User: The target is a MoaD/ThiS family protein from Caulobacterales.

Target sequence: MDERRRGRELAADLRPSAGNLLRRGGAPRMISVFVPSQLTAYTGGVTRVQAQGGTVGAVLDDLDRAYPGLKFRVIDEQDRVRRHMRLFVGQEETRDVRRSIAPGEELLIFGALSGG

Starting minibinder: QAVFSDEFYKKMRKAVRKARKAVRKARKKLGPGENGDEIIQAMLEMAIFMLFRKVRRENGGNPSGISFDELYDIFKNL

A model of the two together, with the target as the first chain:
């Protein structure tokens, strides 16, 4: 099931891993993540999800474990944010996956059309 | 306790309408056959967030107490 292409059959395959499962043991450092409607096919229609991680990249890695394929829609194989994507940590835009995310901050992912 | 006024709400609706016009121009970059409704929604989501950032910046950061989720829910279906 991890070879899922975007949006093909996500609604019918709602695993009970959402919300009530911690992907890793220990005290959770859950980051709230806004997923744009362009990508909610990967999350089963849910625009706000939780993920673990202390950086943008770590959060995207954790998201991809829960929602296979979602990370690749946001960053490429070299961890560069795709031109049609914009990411924010709180109010600050970043294209750097090494950007720290502090407790209480959130990650927001938007699908933007390329300007060019 | 809501800090949103009718004037703010009208500004947001106007900004959302402008985003819809921009989406029509941007669809040419994606080529024929793209789902226009998904593109429109993505552009609206970004426009709502960018306006939210502008309003917070103009009001001195956090003192508004307004969450992005509240604005997004109001305007995501306009």
């Amino acid at each position: 099931m991890d070879e899922r292409r975007r949006g093909r059959e996500l609604a019918a395959d709602l695993r009970p891993s959402a919300g009530n499962l911690l992907r890793r043991g220990g005290a959770p450092r859950m980051i709230s993540v806004f997923v744009p409607s362009q990508l909610t096919a990967y999350t089963g229609g849910v625009t706000r999800v939780q993920a673990q991680g202390g950086t943008v990249g770590a959060v995207l890695d954790d998201l991809d474990r829960a929602y296979p394929g979602l990370k690749f829609r946001v960053i490429d194989e070299q961890d560069r944010v795709r031109r049609h994507m914009r990411l924010f940590v709180g109010q600050e835009e970043t294209r750097d996956v090494r950007r720290s995310i502090a407790p209480g901050e959130e990650l927001l992912i938007f699908g933007a059309l390329s300007g060019g | 306790q809501a800090v949103f006024s009718d004037e703010f709400y009208k500004k947001m609706r106007k900004a959302v309408r402008k985003a819809r016009k921009a989406v029509r121009k941007a669809r040419k970059k994606l080529g024929p056959g793209e789902n226009g409704d998904e593109i429109i929604q993505a552009m609206l989501e970004m426009a709502i967030f960018m306006l939210f950032r502008k309003v917070r910046r103009e009001n001195g950061g956090n003192p508004s107490g307004i969450s992005f989720d509240e604005l997004y829910d109001i305007f995501k279906n306009l």

Expert: All structures and binding outcomes discussed here are computational predictions, not experimental measurements.

User: What happens with leucine in place of the binder's Ala26 and glutamine in place of Glu45?

Expert: This candidate ranks lower, and the starting sequence remains the parent. Ala26 grazes target Leu113, while Glu45, on the second helix, hydrogen-bonds to target Ser37 and rests against Pro36 and Phe110. The candidate has no reliable placement, so neither swap can be singled out.

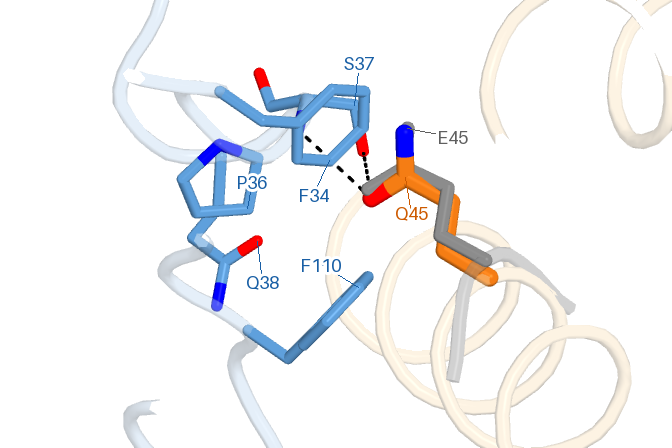
Glutamine in place of Glu45 near target Ser37 and Phe110, with the old side chain gray, the new one orange and target residues blue. Each close-up shows one of several predicted models, with close polar atoms joined by dashes; the description keeps to bonds found in a majority of the models.

User: And asparagine in place of Ala42, with phenylalanine in place of Met43?

Expert: The ranking is about level, so the parent sequence stays. Asn42 hydrogen-bonds to target Gln38, which alanine only brushes, and Phe43 covers target Leu113 as methionine does. Together they bring no evident gain.

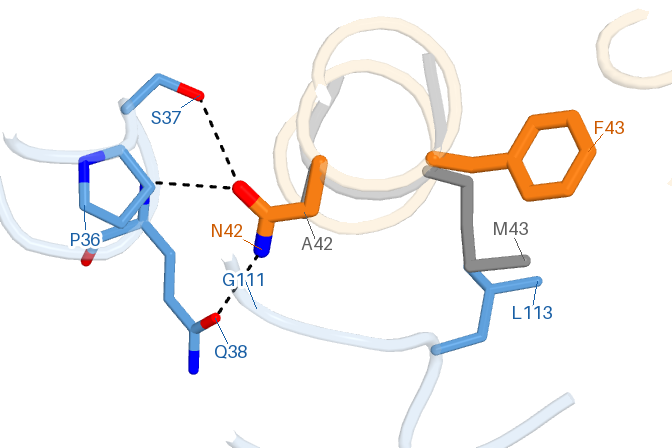
Asparagine and phenylalanine in place of Ala42 and Met43, near target Gln38 and Leu113.

User: What about valine in place of Met46?

Expert: Predicted affinity is essentially unchanged, and methionine stays. It reaches target Arg86, Phe88 and Phe110, whereas the shorter valine keeps only Phe110. The binder shifts and its Met50 meets target Phe88, perhaps compensating.

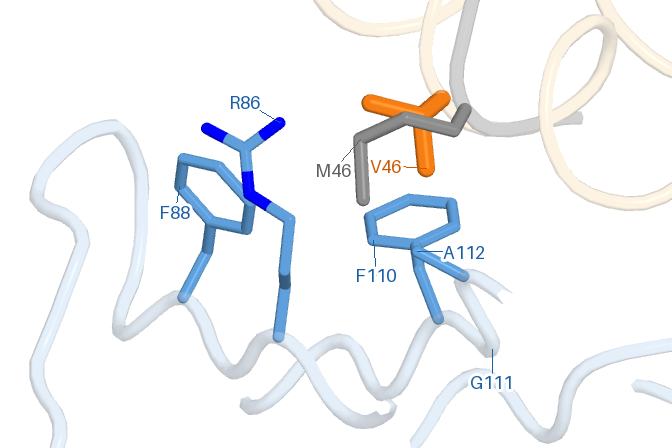
Valine in place of Met46, near target Arg86, Phe88 and Phe110.

User: Phenylalanine in place of Asp69, on the third helix?

Expert: It scores above the parent sequence and replaces it. Aspartate forms a salt bridge with target Arg48. The ring gives that up but lies across the target's strands, touching Ser32, Val33, Phe34, Arg48, Glu106 and Leu108. Covering this partly hydrophobic surface is apparently worth more than an exposed charge pair.

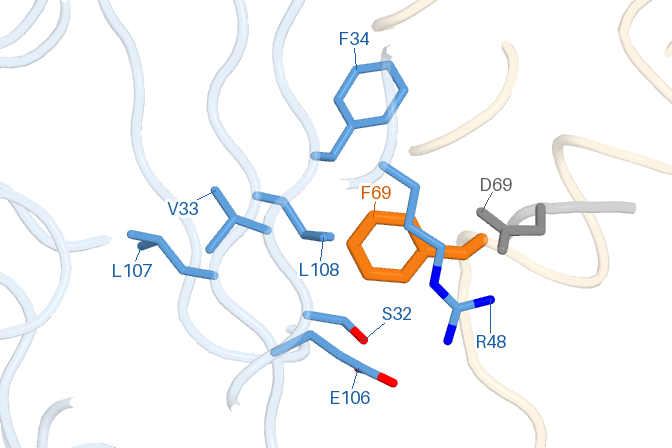
Phenylalanine in place of Asp69, near target Phe34, Arg48 and Leu108.

User: How about isoleucine in place of Ala42 and tyrosine in place of Phe52?

Expert: The calculation favors the pair, and both swaps carry forward. Isoleucine fits against target Gln38, Gly111, Ala112 and Leu113, loop-side space that alanine hardly fills. Tyr52, like phenylalanine, only skims target Gln91. Isoleucine is the likelier contributor, though it is not tested alone.

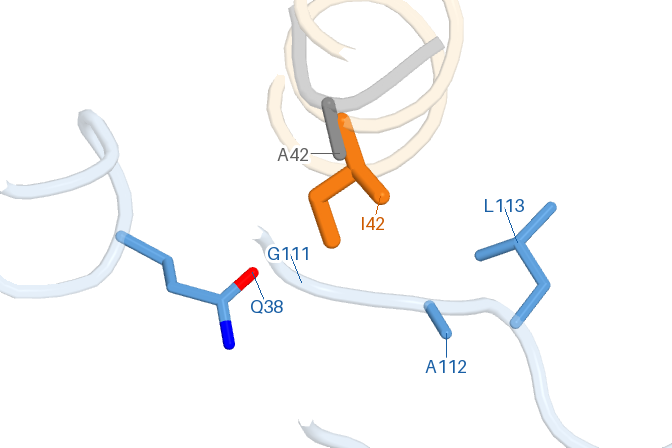
Isoleucine in place of Ala42, near target Gln38, Gly111, Ala112 and Leu113.

User: Valine in place of Phe49, histidine in place of Arg56 and arginine in place of Phe69?

Expert: That ranks far lower and is dropped. In the parent sequence, Phe49 sits on target Phe88, Leu108 and Phe110, Arg56 on target Gln91, and Phe69 across the strands. No dependable complex emerges, plausibly because two aromatic anchors disappear at once.

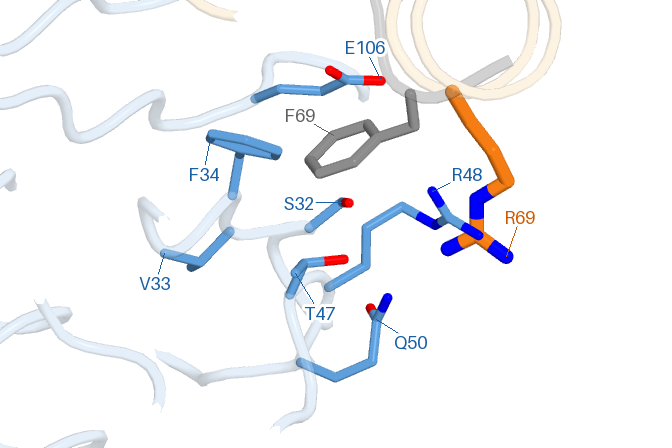
Arginine in place of Phe69, near target Phe34, Arg48 and Glu106.

User: What does glutamate in place of Met46 do?

Expert: Predicted affinity is lower, so methionine remains. Glutamate leaves target Arg86 and Phe110 and only brushes Gly111, Ala112 and Leu113, forming no salt bridge with the arginine. Since valine was tolerated in an earlier parent, the charge beside a hydrophobic patch is probably the trouble.

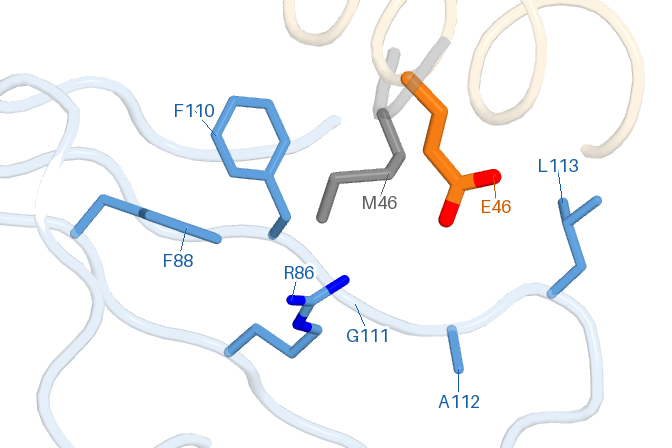
Glutamate in place of Met46, near target Arg86, Phe110 and Leu113.

User: Then leucine in place of both Met46 and Tyr72?

Expert: This scores below the parent sequence, which stands. Leu46 keeps target Phe110 but loses Arg86, and Leu72 still meets target Phe34, without tyrosine's ring. The binder's Ile42 and Phe69 also lose some contact. Valine gave up target Arg86 without penalty, so that loss alone is a doubtful explanation.

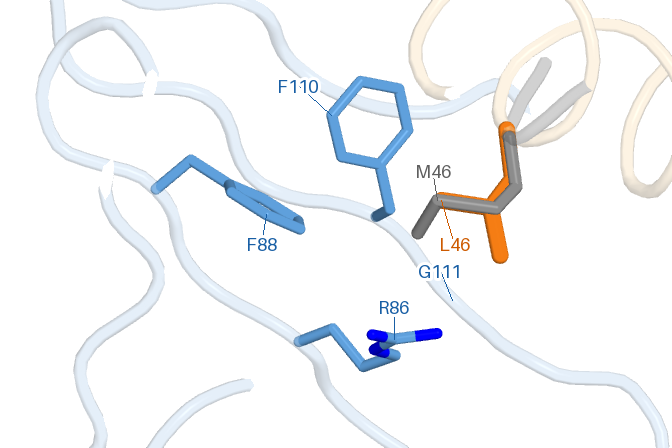
Leucine in place of Met46, near target Arg86 and Phe110.

User: Tyrosine in place of Glu38, with aspartate in place of Phe69?

Expert: The calculation strongly disfavors them, and neither is kept. Glu38 rests against target Gln38, which tyrosine here only grazes. Asp69 restores the salt bridge to target Arg48 but abandons the surrounding strand surface. That reverses an earlier gain, although tyrosine may add to the cost.

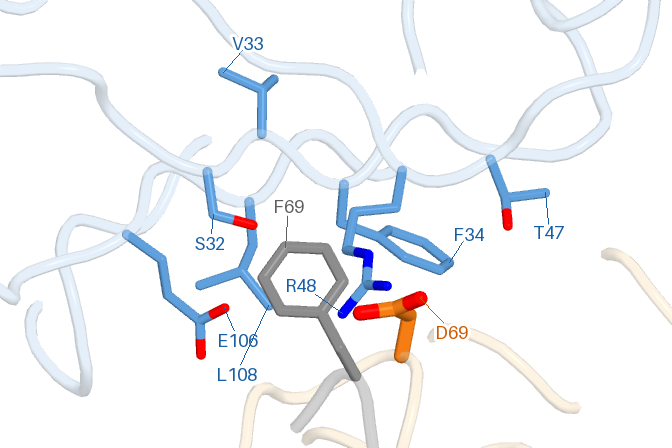
Aspartate in place of Phe69, near target Phe34, Arg48 and Leu108.

User: Glutamine in place of Ile42, arginine in place of Met46 and glutamate in place of Arg56?

Expert: The candidate ranks lower and is set aside. Gln42 hydrogen-bonds to the backbone of target Ser114 but loses Gly111 and Ala112. Arg46 finds no lasting partner, while Glu56 still touches target Gln91. Lost hydrophobic packing may outweigh the new bond.

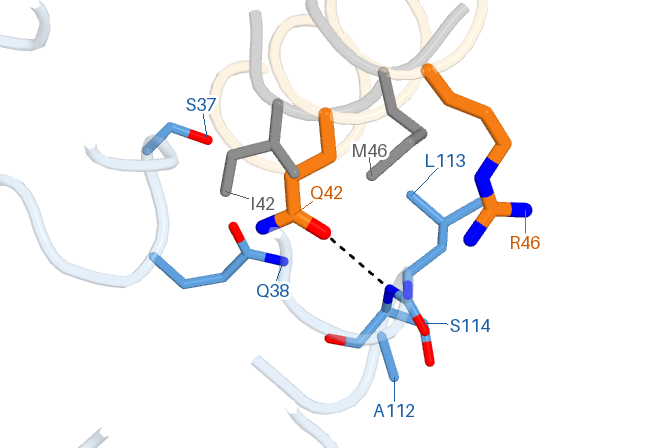
Glutamine and arginine in place of Ile42 and Met46 near target Gln38, Leu113 and Ser114, with the old binder overlaid on the new pose.

User: What about serine in place of Ile39 and valine in place of Glu45?

Expert: Predicted affinity falls, leaving the parent sequence unchanged. Serine scarcely reaches target Leu113, which isoleucine covers. Valine retains target Phe34 and Phe110 but cannot make glutamate's hydrogen bonds to the side chain and backbone of Ser37. Either loss could matter.

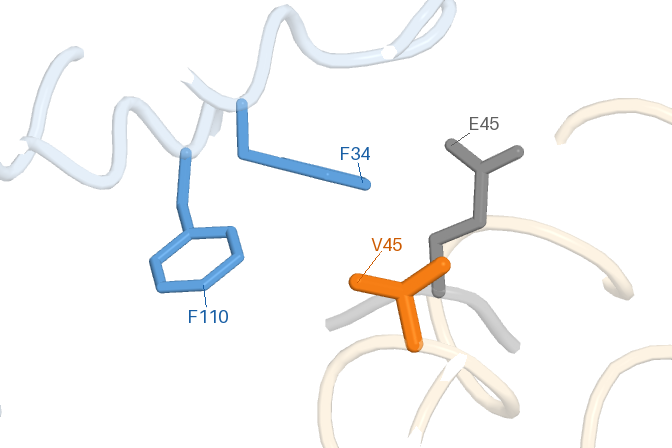
Valine in place of Glu45 near target Phe34 and Phe110, with the old binder overlaid on the new pose.

User: Valine in place of Phe49 and leucine in place of Phe69?

Expert: These score far below the parent sequence and are discarded. Val49 holds target Phe110 but loses Phe88 and Leu108, and Leu69 keeps only target Phe34 and Arg48. The binder's Arg53 also comes near the like-charged target Arg86. Smaller hydrophobic side chains seem unable to replace both rings.

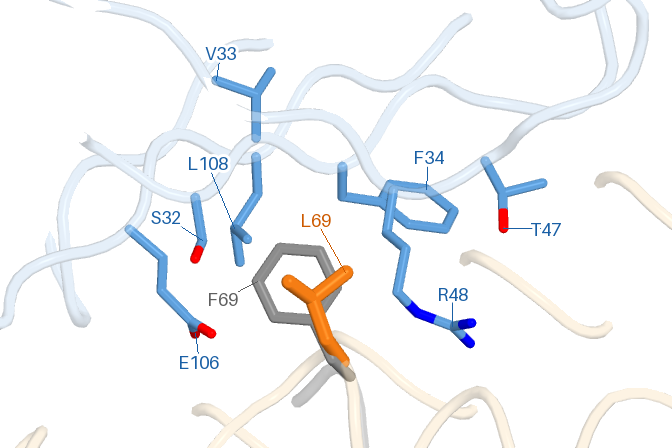
Leucine in place of Phe69, near target Phe34, Arg48 and Leu108.

User: And tyrosine in place of both Glu45 and Phe49?

Expert: The ranking is much lower, so both originals stay. No trustworthy pose is found. Tyr45 might disrupt the bonds to target Ser37, or Tyr49 might push a hydroxyl into the hydrophobic patch around target Phe88, but both are conjectures.

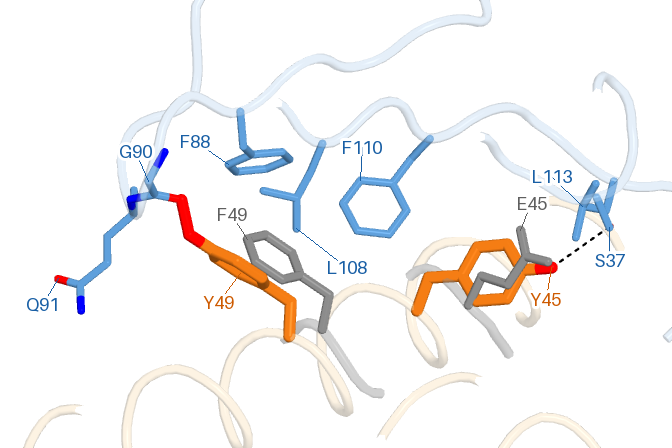
Tyrosine in place of Glu45 and Phe49, near target Ser37, Phe88 and Phe110.

User: Aspartate in place of Gln41, threonine in place of Ser67 and glutamate in place of Lys76?

Expert: This ranks higher and becomes the parent sequence. Asp41 sits more closely against target Ser37 than glutamine does, and the binder's Tyr52 settles onto target Gln91. Thr67 grazes target Glu106 as serine does, and position 76 has no steady contact either way. No single swap can take the credit.

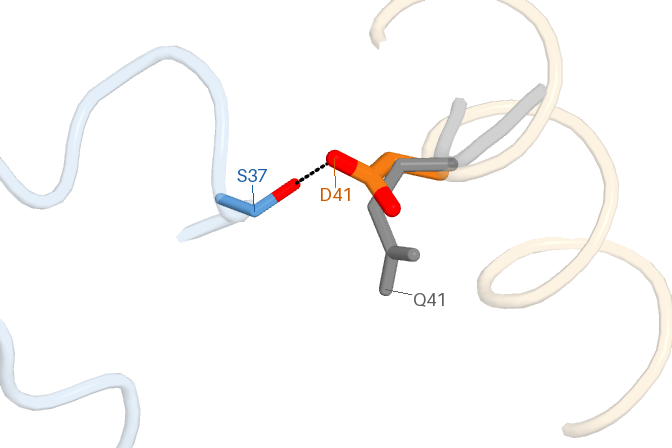
Aspartate in place of Gln41, near target Ser37.

User: Alanine in place of Gly33 and aspartate in place of Glu70?

Expert: Predicted affinity is higher, and both swaps are kept. Neither position, one in a loop and one on the third helix, steadily touches the target before or after. The binder's Asp41 even loses its packing on target Ser37, and Glu45 on target Pro36. The contacts do not explain this gain.

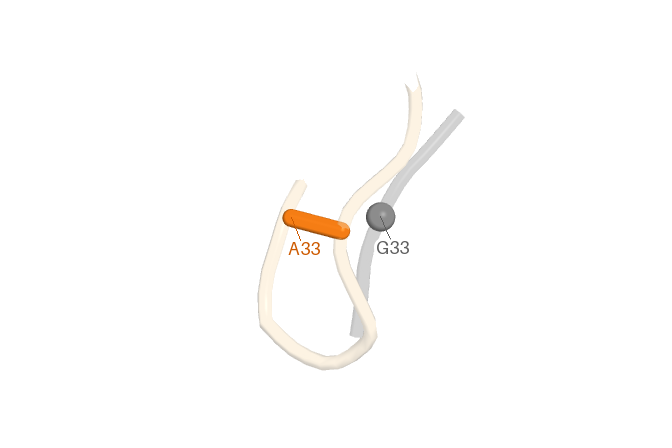
Alanine in place of Gly33, with no target residue close enough to draw.

User: Aspartate in place of Glu38 and glycine in place of Arg53?

Expert: The pair is heavily disfavored by the calculation and goes no further. The shorter aspartate loses target Gln38, and glycine hardly reaches target Gln91, where arginine rests. Glycine may also destabilize the second helix, which carries much of the interface.

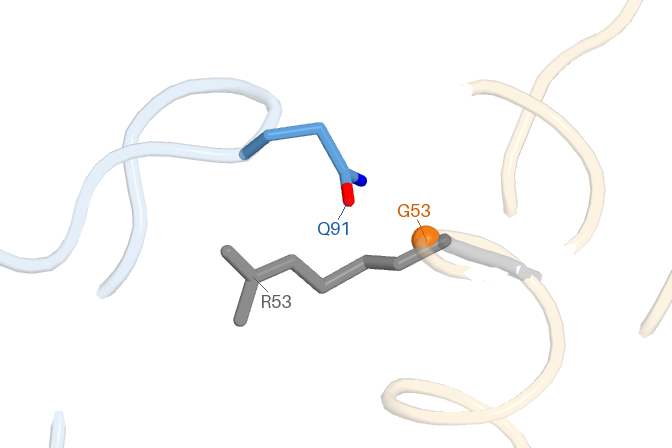
Glycine in place of Arg53, near target Gln91.

User: Tyrosine in place of Glu38, with methionine in place of Tyr72?

Expert: It scores far below the parent sequence and is not kept. Tyr38 lies against target Ser37 and Gln38, but Met72 only skims target Phe34. Losing that ring-to-ring contact is a plausible cause, though every candidate replacing Glu38 also ranks far lower.

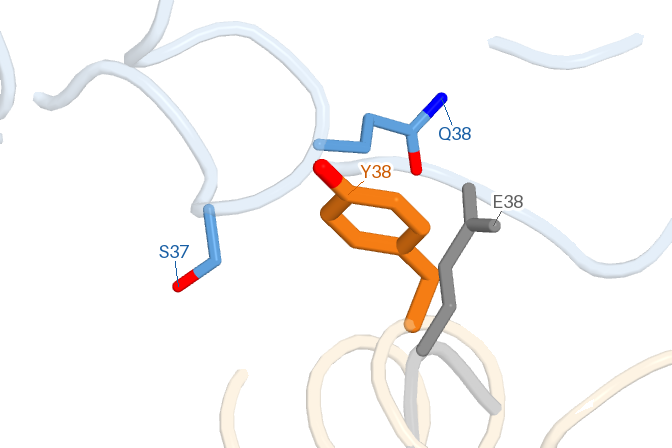
Tyrosine in place of Glu38, near target Ser37 and Gln38.

User: What about glutamate in place of Lys29?

Expert: The ranking barely moves, and lysine stays. Neither side chain at this first-helix position holds a contact with the target, which fits the indifference to charge reversal.

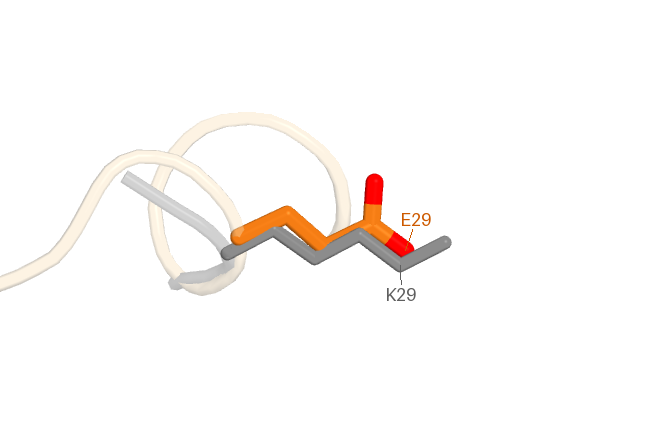
Glutamate in place of Lys29, with the old binder overlaid on the new pose and no target residue close enough to draw.

User: Which design is best overall, and what does this target want?

Expert: The current parent sequence ranks far higher than the start, with a confidently predicted interface. It carries Ala33, Asp41, Ile42, Tyr52, Thr67, Phe69, Asp70 and Glu76.

Final sequence: QAVFSDEFYKKMRKAVRKARKAVRKARKKLGPAENGDEIIDIMLEMAIFMLYRKVRRENGGNPSGITFFDLYDIFENL

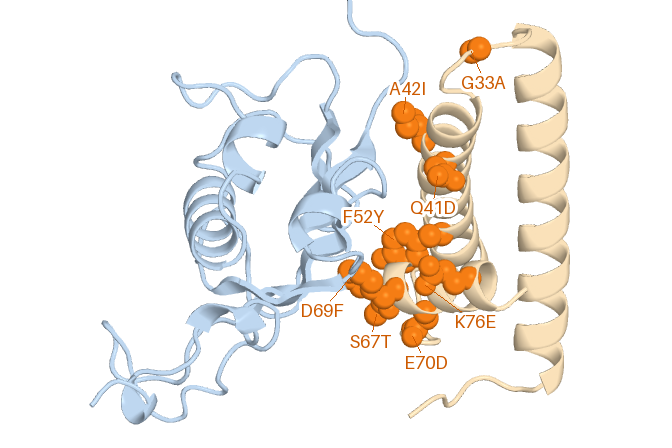
The final complex, with the target pale blue, the binder pale orange and side chains that differ from the start as orange spheres.

The predictions favor aromatic cover for the target's strands. Binder Phe49 and Phe68 sit on target Leu108 and Phe110, Tyr72 meets target Phe34, and Phe69, the only gain traced to a single swap, spans the surface around target Arg48. They also favor hydrophobic side chains at binder positions 39, 42 and 43 around target Leu113, and methionine at 46 against target Phe110.

At the polar edges, they favor keeping binder Glu45 bonded to target Ser37, Glu38 against target Gln38, and Arg53 beside target Gln91. They disfavor charge at position 46, shrinking the aromatic anchors, and trading broad packing for a lone salt bridge or hydrogen bond. Most of these preferences come from combined swaps, so each position's share remains uncertain.